Shaping a minibinder against the Ig-like domain of human basigin

The binder covers two strand edges of human basigin's Ig-like domain and the largely hydrophobic surface between them. In the starting model, this 75-residue minibinder pairs its first strand with one edge and its sixth with the other through backbone hydrogen bonds.

Target sequence: GGSVELHCEAVGSPVPEIQWWFEGQGPNDTCSQLWDGARLDRVHIHATYHQHAASTISIDTLVEEDTGTYECRASNDPDRNHLT

Starting binder: LRRRITIEARRDEDGNLAFDVYAEDPDGRWVLLAIVHEEPDGPTIEVVEDDPNGVRVRQDPNGSRVIINYRLEDQ

Predicted complex (target, then binder):
């Protein structure tokens, strides 16, 4: 099947951390953080933090369970974790 | 500067599974960017719109992947 790749870049001082979050459309539609190797290794995440933050998430072999909202969040301050 | 991407599954007119890929624009509206059709001979990607506001949609050269790029500024 097809796949989707999302790339997110963030600038800040200090260099922010990028997190990927997912909100599904099922009965348990709470927002949760995605990790490298999730969904039986169909989700892959890579990030670099040299001069700025850059991260790529890919979801290989799309299935109906991948339905939902994906969000890139960048934060360099724990009190400001509500950045997209 | 925050952008969200939504993937929605449906069946197309031929009964094939399809994934609609949306991006949230700065006004909070959802813009359809691409549709991934799971045809019997492999995925077919229909690019509906490139978003000039920092979200770019392109098809992988081999036609199997939607690639969406966006930038967040955390200042």
């Amino acid at each position: 099947g097809g796949s989707v790749e999302l790339h997110c870049e963030a600038v800040g001082s200090p260099v922010p951390e990028i997190q990927w979050w997912f909100e599904g459309q099922g009965p348990n539609d709470t927002c949760s953080q995605l990790w490298d190797g999730a969904r039986l290794d169909r989700v892959h995440i890579h990030a670099t933090y040299h001069q700025h933050a850059a991260s790529t998430i890919s979801i290989d072999t799309l299935v109906e369970e991948d339905t939902g909202t994906y969000e890139c969040r960048a934060s360099n301050d724990p009190d400001r974790n509500h950045l997209t | 500067l925050r952008r969200r991407i939504t993937i929605e599954a449906r069946r197309d007119e031929d009964g094939n599974l399809a994934f609609d890929v949306y991006a949230e624009d700065p006004d909070g509206r959802w813009v359809l960017l691409a549709i991934v059709h799971e045809e019997p001979d492999g995925p077919t990607i229909e690019v509906v719109e490139d978003d000039p506001n920092g979200v770019r949609v392109r098809q992988d050269p081999n036609g199997s992947r939607v690639i969406i790029n966006y930038r967040l500024e955390d200042q």

All structures and outcomes here are computed, not measured, with each effect judged by how a structure prediction model scores the interface. Mutations are always in the binder, and each trial is compared with the working design, meaning the best so far.

Trial 1. What follows from V36S+R65N+I68W, in the third and sixth strands?

Result: Computed binding goes down. Asparagine at binder position 65 keeps a hydrogen bond to target S3 but loses arginine's salt bridges with target E5 and D60. The tryptophan spreads over target V4, E5 and L6, while position 36 still only grazes the target. Lost charge pairing is one possible cause, but no mutation is isolated.

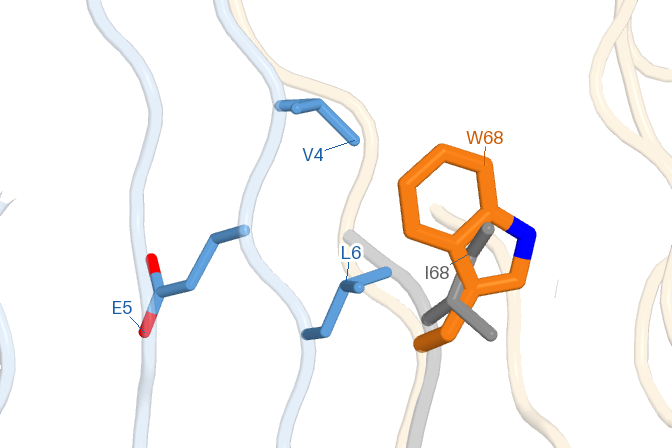
I68W beside target V4, E5 and L6, with the old side chain gray, the new one orange and target residues blue. Dashes in these pictures mark polar contacts in a single prediction; some don't hold up in repeat predictions, and the text doesn't count them.

Trial 2. How does I7A+V66M+I68F, altering both pairing strands, fare?

Result: It underperforms badly in silico, and the model cannot place the binder reliably. All three original residues make backbone bonds to the target, and binder I7 also rests against target V4 and Y70. Alanine may leave a gap there, or the larger replacements may crowd the sixth strand.

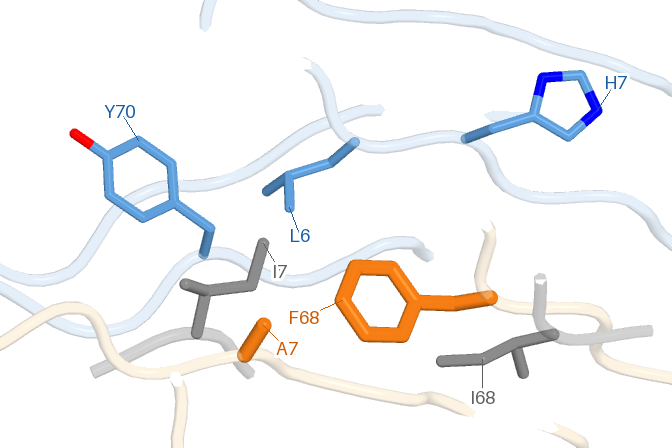
I7A and I68F near target L6, H7 and Y70, with the old binder overlaid on the new pose.

Trial 3. What does A9K do in the first strand?

Result: Predicted affinity is about unchanged. Alanine touches target E64; lysine adds a salt bridge to it and reaches target T67. Binder L17 loses its own contact with target E64, which may offset the gain.

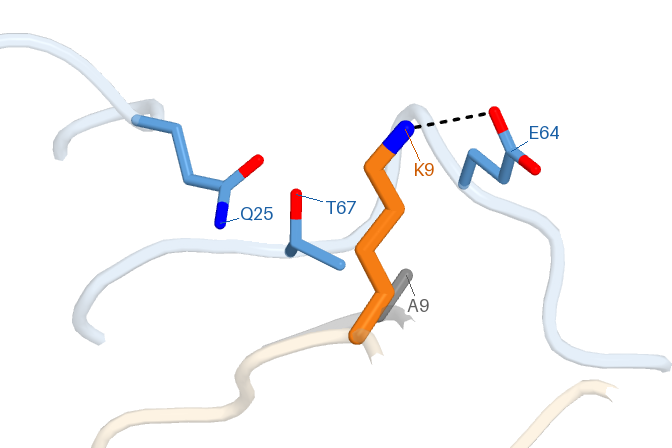
A9K with target Q25, E64 and T67.

Trial 4. Does E73D, in the binder's tail, matter?

Result: The score is essentially level. The shorter acid keeps the contact with target V11 and adds one with target L83, suggesting that either length fits here.

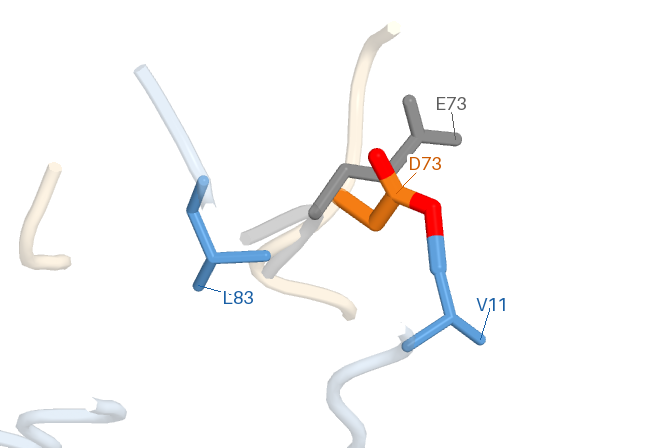
E73D with target V11 and L83.

Trial 5. What is the effect of I5W+I7M+P43Y, in the first and fourth strands?

Result: The combination is predicted to diminish binding. Tryptophan extends beyond target L6 to W20, Y70 and C72, and methionine adds target L62, while tyrosine loses proline's contact with target G1. Hydrogen bonds from binder T6, E38 and S64 disappear, so the added bulk may disturb the fit elsewhere.

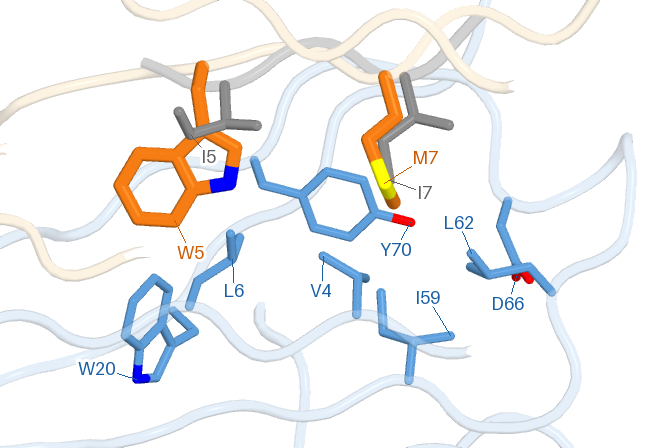
I7M and I5W among target V4, L6, W20, L62 and Y70.

Trial 6. How does R3T+I7Q+S64Q, in the first strand and a loop, compare?

Result: It is far inferior by the score, with no trustworthy bound arrangement. Beforehand, binder R3 only brushes target C72, and binder S64 pairs with the backbone of target S3. Polar glutamine may suit the hydrophobic site of binder I7 poorly, though the other mutations could contribute.

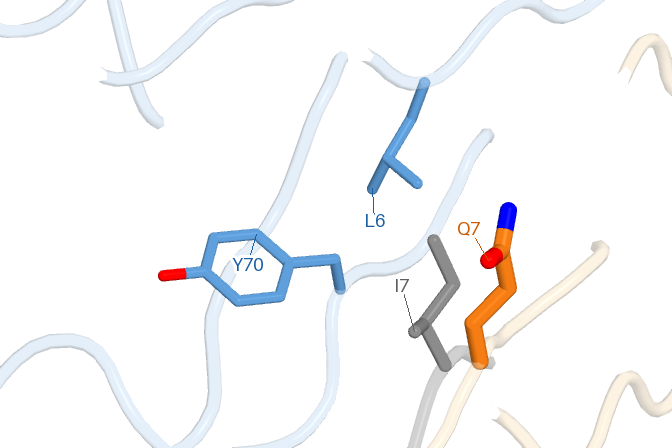
I7Q near target L6 and Y70, with the old binder overlaid on the new pose.

Trial 7. What happens with I7H+F19I+N69L, spread over three strands?

Result: Predicted affinity decreases sharply, and the binder's placement is uncertain. In the working design, binder F19 lies against target L62 and V63, and binder N69 against target H7. Position 7 is changed in trials 2 and 6 too, which casts suspicion on it without isolating it.

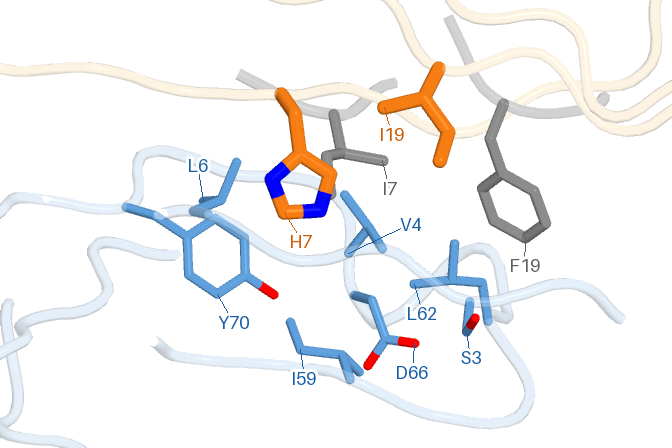
I7H and F19I among target V4, L6, L62 and Y70.

Trial 8. What does L72R do just beyond the sixth strand?

Result: Computed binding holds steady. Leucine sits against target C8, C72 and A74; arginine touches target A10 instead but retains the backbone bond with target E9. That bond may matter more than the side chain.

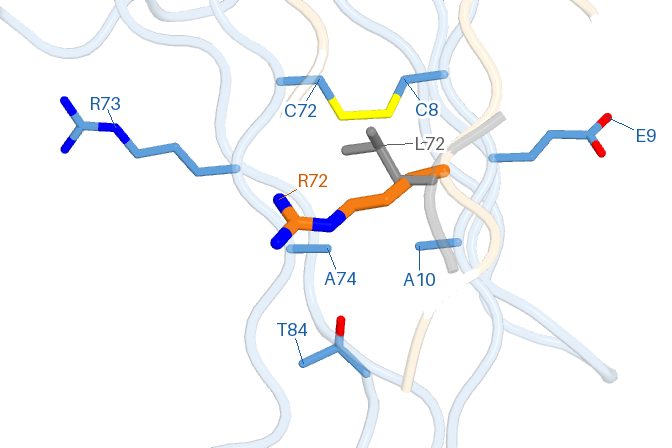
L72R with target C8, E9, A10, C72 and A74.

Trial 9. How does R2Q, near the binder's N-terminus, perform?

Result: It roughly ties with the working design in silico. Arginine has no consistent partner, whereas glutamine hydrogen-bonds to target E71 and meets target L83 and T84. Binder N69, Y70 and E73 each lose a contact, possibly cancelling the benefit.

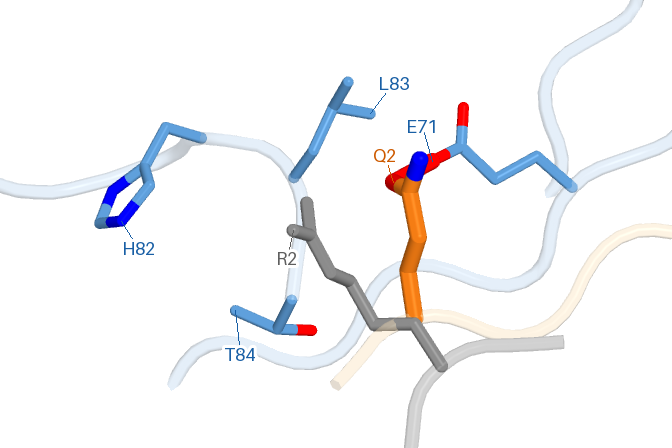
R2Q with target E71, L83 and T84.

Trial 10. What comes of Q59P+V66I+R71Y, in the fifth and sixth strands?

Result: Predicted affinity hardly moves. Position 59 has no lasting contact either way, and isoleucine keeps valine's backbone bonds while adding contact with target V4. Tyrosine still leans on target E9 without arginine's salt bridge, so that bridge seems dispensable or compensated.

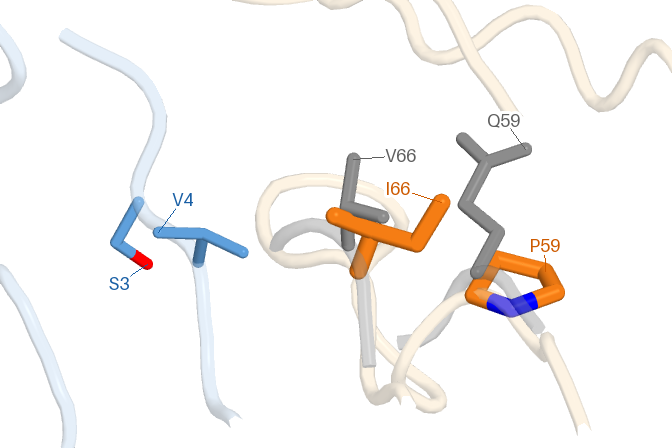
V66I and Q59P, shown with target S3 and V4.

Trial 11. Does D74L, in the tail, make a difference?

Result: It is predicted to boost binding. Aspartate has no stable contact, but leucine settles against target P16, A74, S75 and N76, and binder positions 72 and 74 both gain backbone bonds with target V11. A nonpolar side chain, cheaper to remove from water, plausibly anchors the tail. D74L enters the working design.

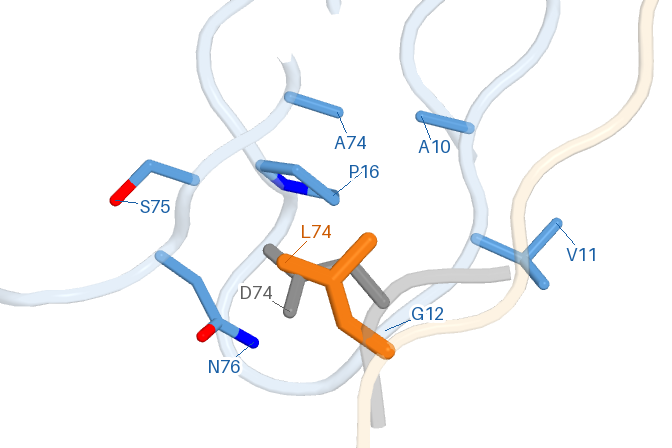
D74L with target V11, P16, A74, S75 and N76.

Trial 12. What about I67N, in the sixth strand?

Result: The two designs are comparable by the score. Isoleucine lies against target E5, which asparagine scarcely reaches, and binder R65 loses its salt bridge with target D60. Neither contact appears decisive.

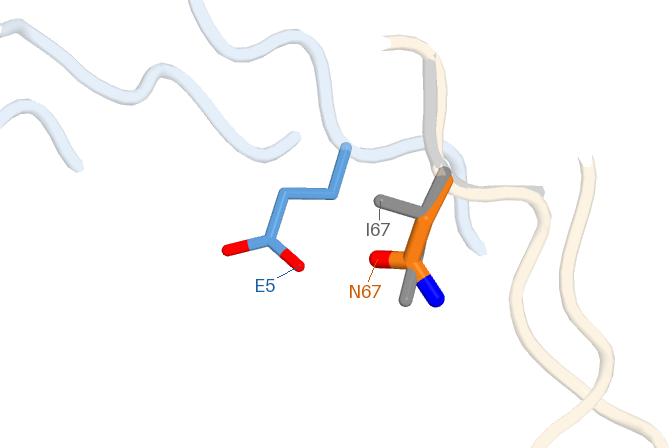
I67N beside target E5.

Trial 13. How does T6H+Y70F+L74D, changing both pairing strands and the tail, fare?

Result: It outperforms the working design in silico. Histidine keeps threonine's hydrogen bond to target T69 and adds one to the backbone of target G68. Phenylalanine retains the backbone pairing and extends its contacts from target C8 to H7, W20 and C72; a ring without a hydroxyl may better suit this mostly nonpolar patch. Restoring aspartate gives up the tail anchor, so the gain probably comes from T6H, Y70F or both. All three mutations are carried forward.

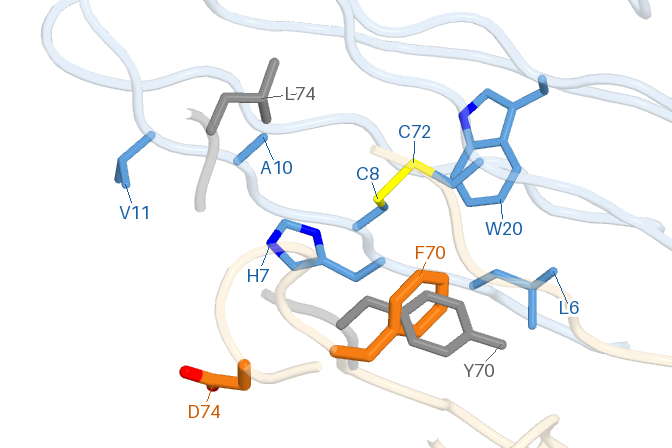
Y70F and L74D with target H7, C8, V11, W20 and C72.

Trial 14. What follows from E8D+E38Q+P52Y, in the first strand, third strand and a loop?

Result: Computed binding goes up. Glutamine keeps glutamate's hydrogen bond to the backbone of target G2 and adds one to that of target L62, perhaps because an amide can donate as well as accept. Aspartate at position 8 loses a hydrogen bond to target Q25, and position 52 has no regular partner before or after. The contacts point to E38Q, but it is not tested alone. The working design takes all three.

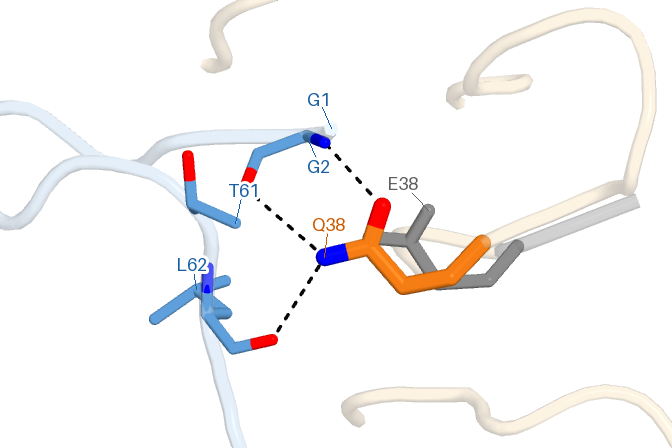
E38Q with target G1, G2, T61 and L62.

Trial 15. What does I7Y do on its own in the first strand?

Result: Little change in affinity is predicted. Tyrosine preserves the backbone bond with target G68 and the contact with target Y70, and also reaches target V4, L6 and L62. Binder V36 meanwhile loses touch with target L62. The site apparently accepts a large ring without rewarding it.

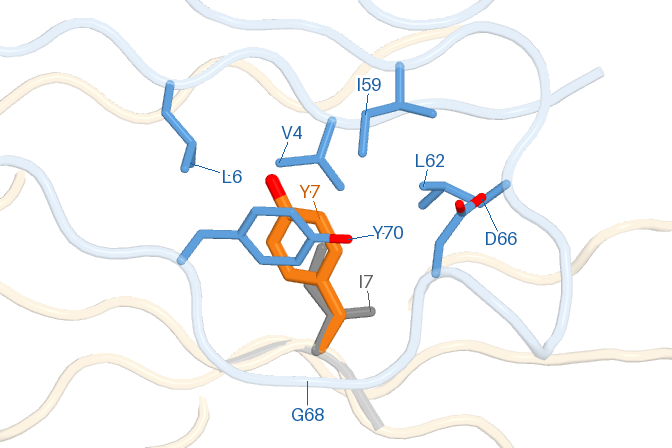
I7Y among target V4, L6, L62, G68 and Y70.

Trial 16. How does R4Y, earlier in that strand, compare?

Result: It is slightly superior by the score and joins the working design. Both side chains lie against target T69 and E71, so the contacts do not explain the small gain.

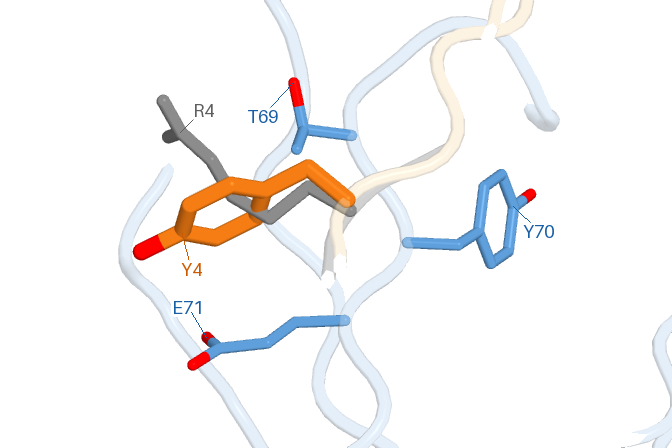
R4Y with target T69, Y70 and E71.

Trial 17. What is the effect of D8E+S64V+I68V, in the pairing strands and a loop?

Result: Computed binding stays about the same. Glutamate regains the hydrogen bond to target Q25, and both valines preserve the backbone pairing. Binder V68 still touches target L6, suggesting that a smaller branched side chain is tolerated.

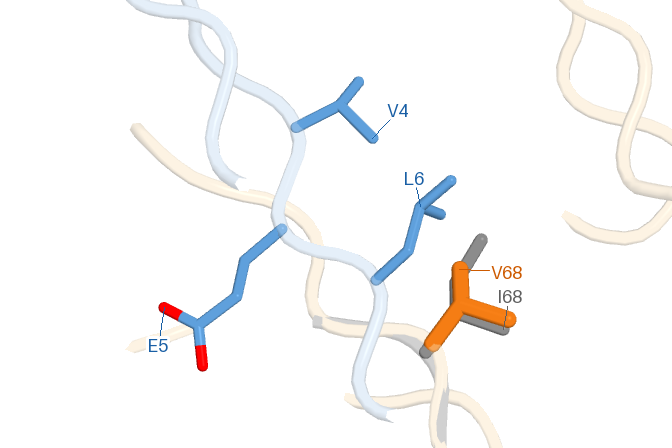
I68V with target V4, E5 and L6.

Trial 18. What happens with I68H alone, in the sixth strand?

Result: Predicted affinity decreases greatly. Histidine still touches target L6 and pairs with target H7, but the backbone bond to target E5 is lost, and binder D60 comes close to that same negatively charged residue. A polar ring probably fits this hydrophobic position poorly and disturbs the pairing that isoleucine and valine support.

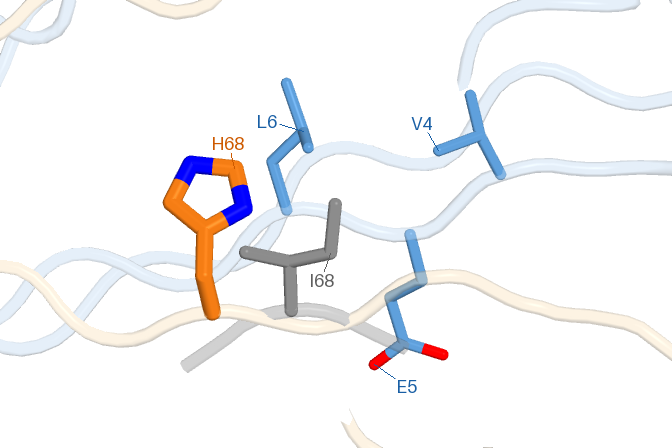
I68H with target V4, E5 and L6.

Trial 19. How does Q38D+I68V+F70L, in the third and sixth strands, perform?

Result: It underperforms by a wide margin in silico. Aspartate loses glutamine's hydrogen bonds to target G2 and L62. Leucine keeps the backbone pairing and touches target C8, but no longer reaches target W20 or C72. Because I68V preserves its contacts and is tolerated in trial 17, the other two mutations are likelier causes.

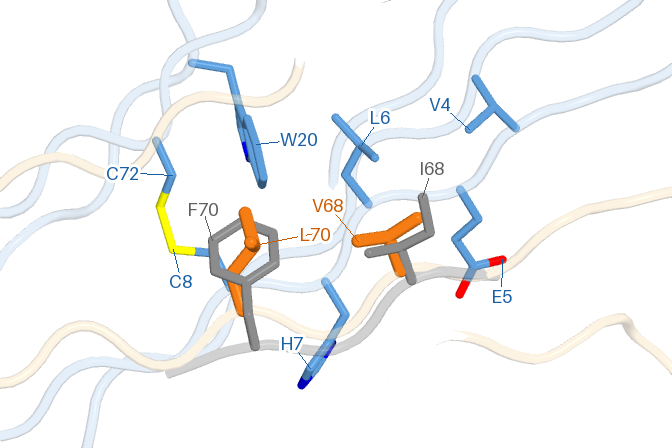
F70L and I68V with target L6, H7, C8, W20 and C72.

The best design overall comes from trial 16. It carries R4Y+T6H+E8D+E38Q+P52Y+Y70F, is far superior to the start by the score, and has a confidently predicted interface.

Final binder: LRRYIHIDARRDEDGNLAFDVYAEDPDGRWVLLAIVHQEPDGPTIEVVEDDYNGVRVRQDPNGSRVIINFRLEDQ

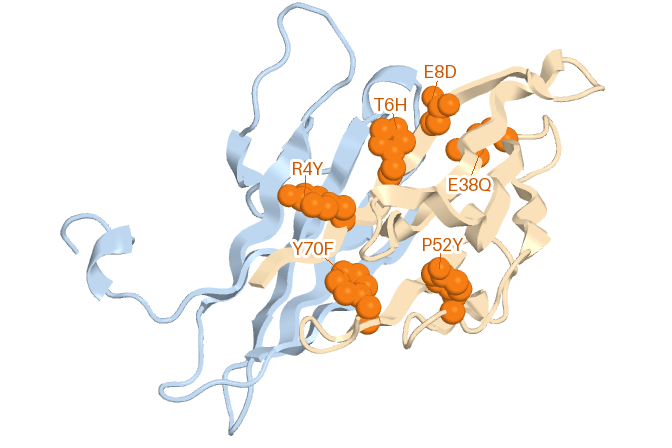
The final complex, with the target pale blue, the binder pale orange and side chains that differ from the start as orange spheres.

The predictions favor a binder that pairs with both target edges: binder positions 3, 5 and 7 with target C72, Y70 and G68, and binder positions 64, 66, 68, 70 and 72 along target S3 to E9. Between those edges, they favor isoleucine or valine at binder position 68, a sizeable, mostly hydrophobic residue such as isoleucine or tyrosine at 7, and phenylalanine at 70, facing target W20 and C72.

Around that core, the favored binder has histidine at 6 and glutamine at 38, both hydrogen-bonding to the target backbone, although their support, like that for phenylalanine at 70, comes from combined mutations. Tyrosine at 4 helps slightly, and leucine at 74 offers a tail anchor that the best design does without.

The clearest thing to avoid is histidine at binder position 68. Combined trials also argue against alanine, glutamine or histidine at 7, bulky rings at 68, and shortening 38 and 70 together. An extra salt bridge or broader packing does not by itself ensure higher predicted affinity.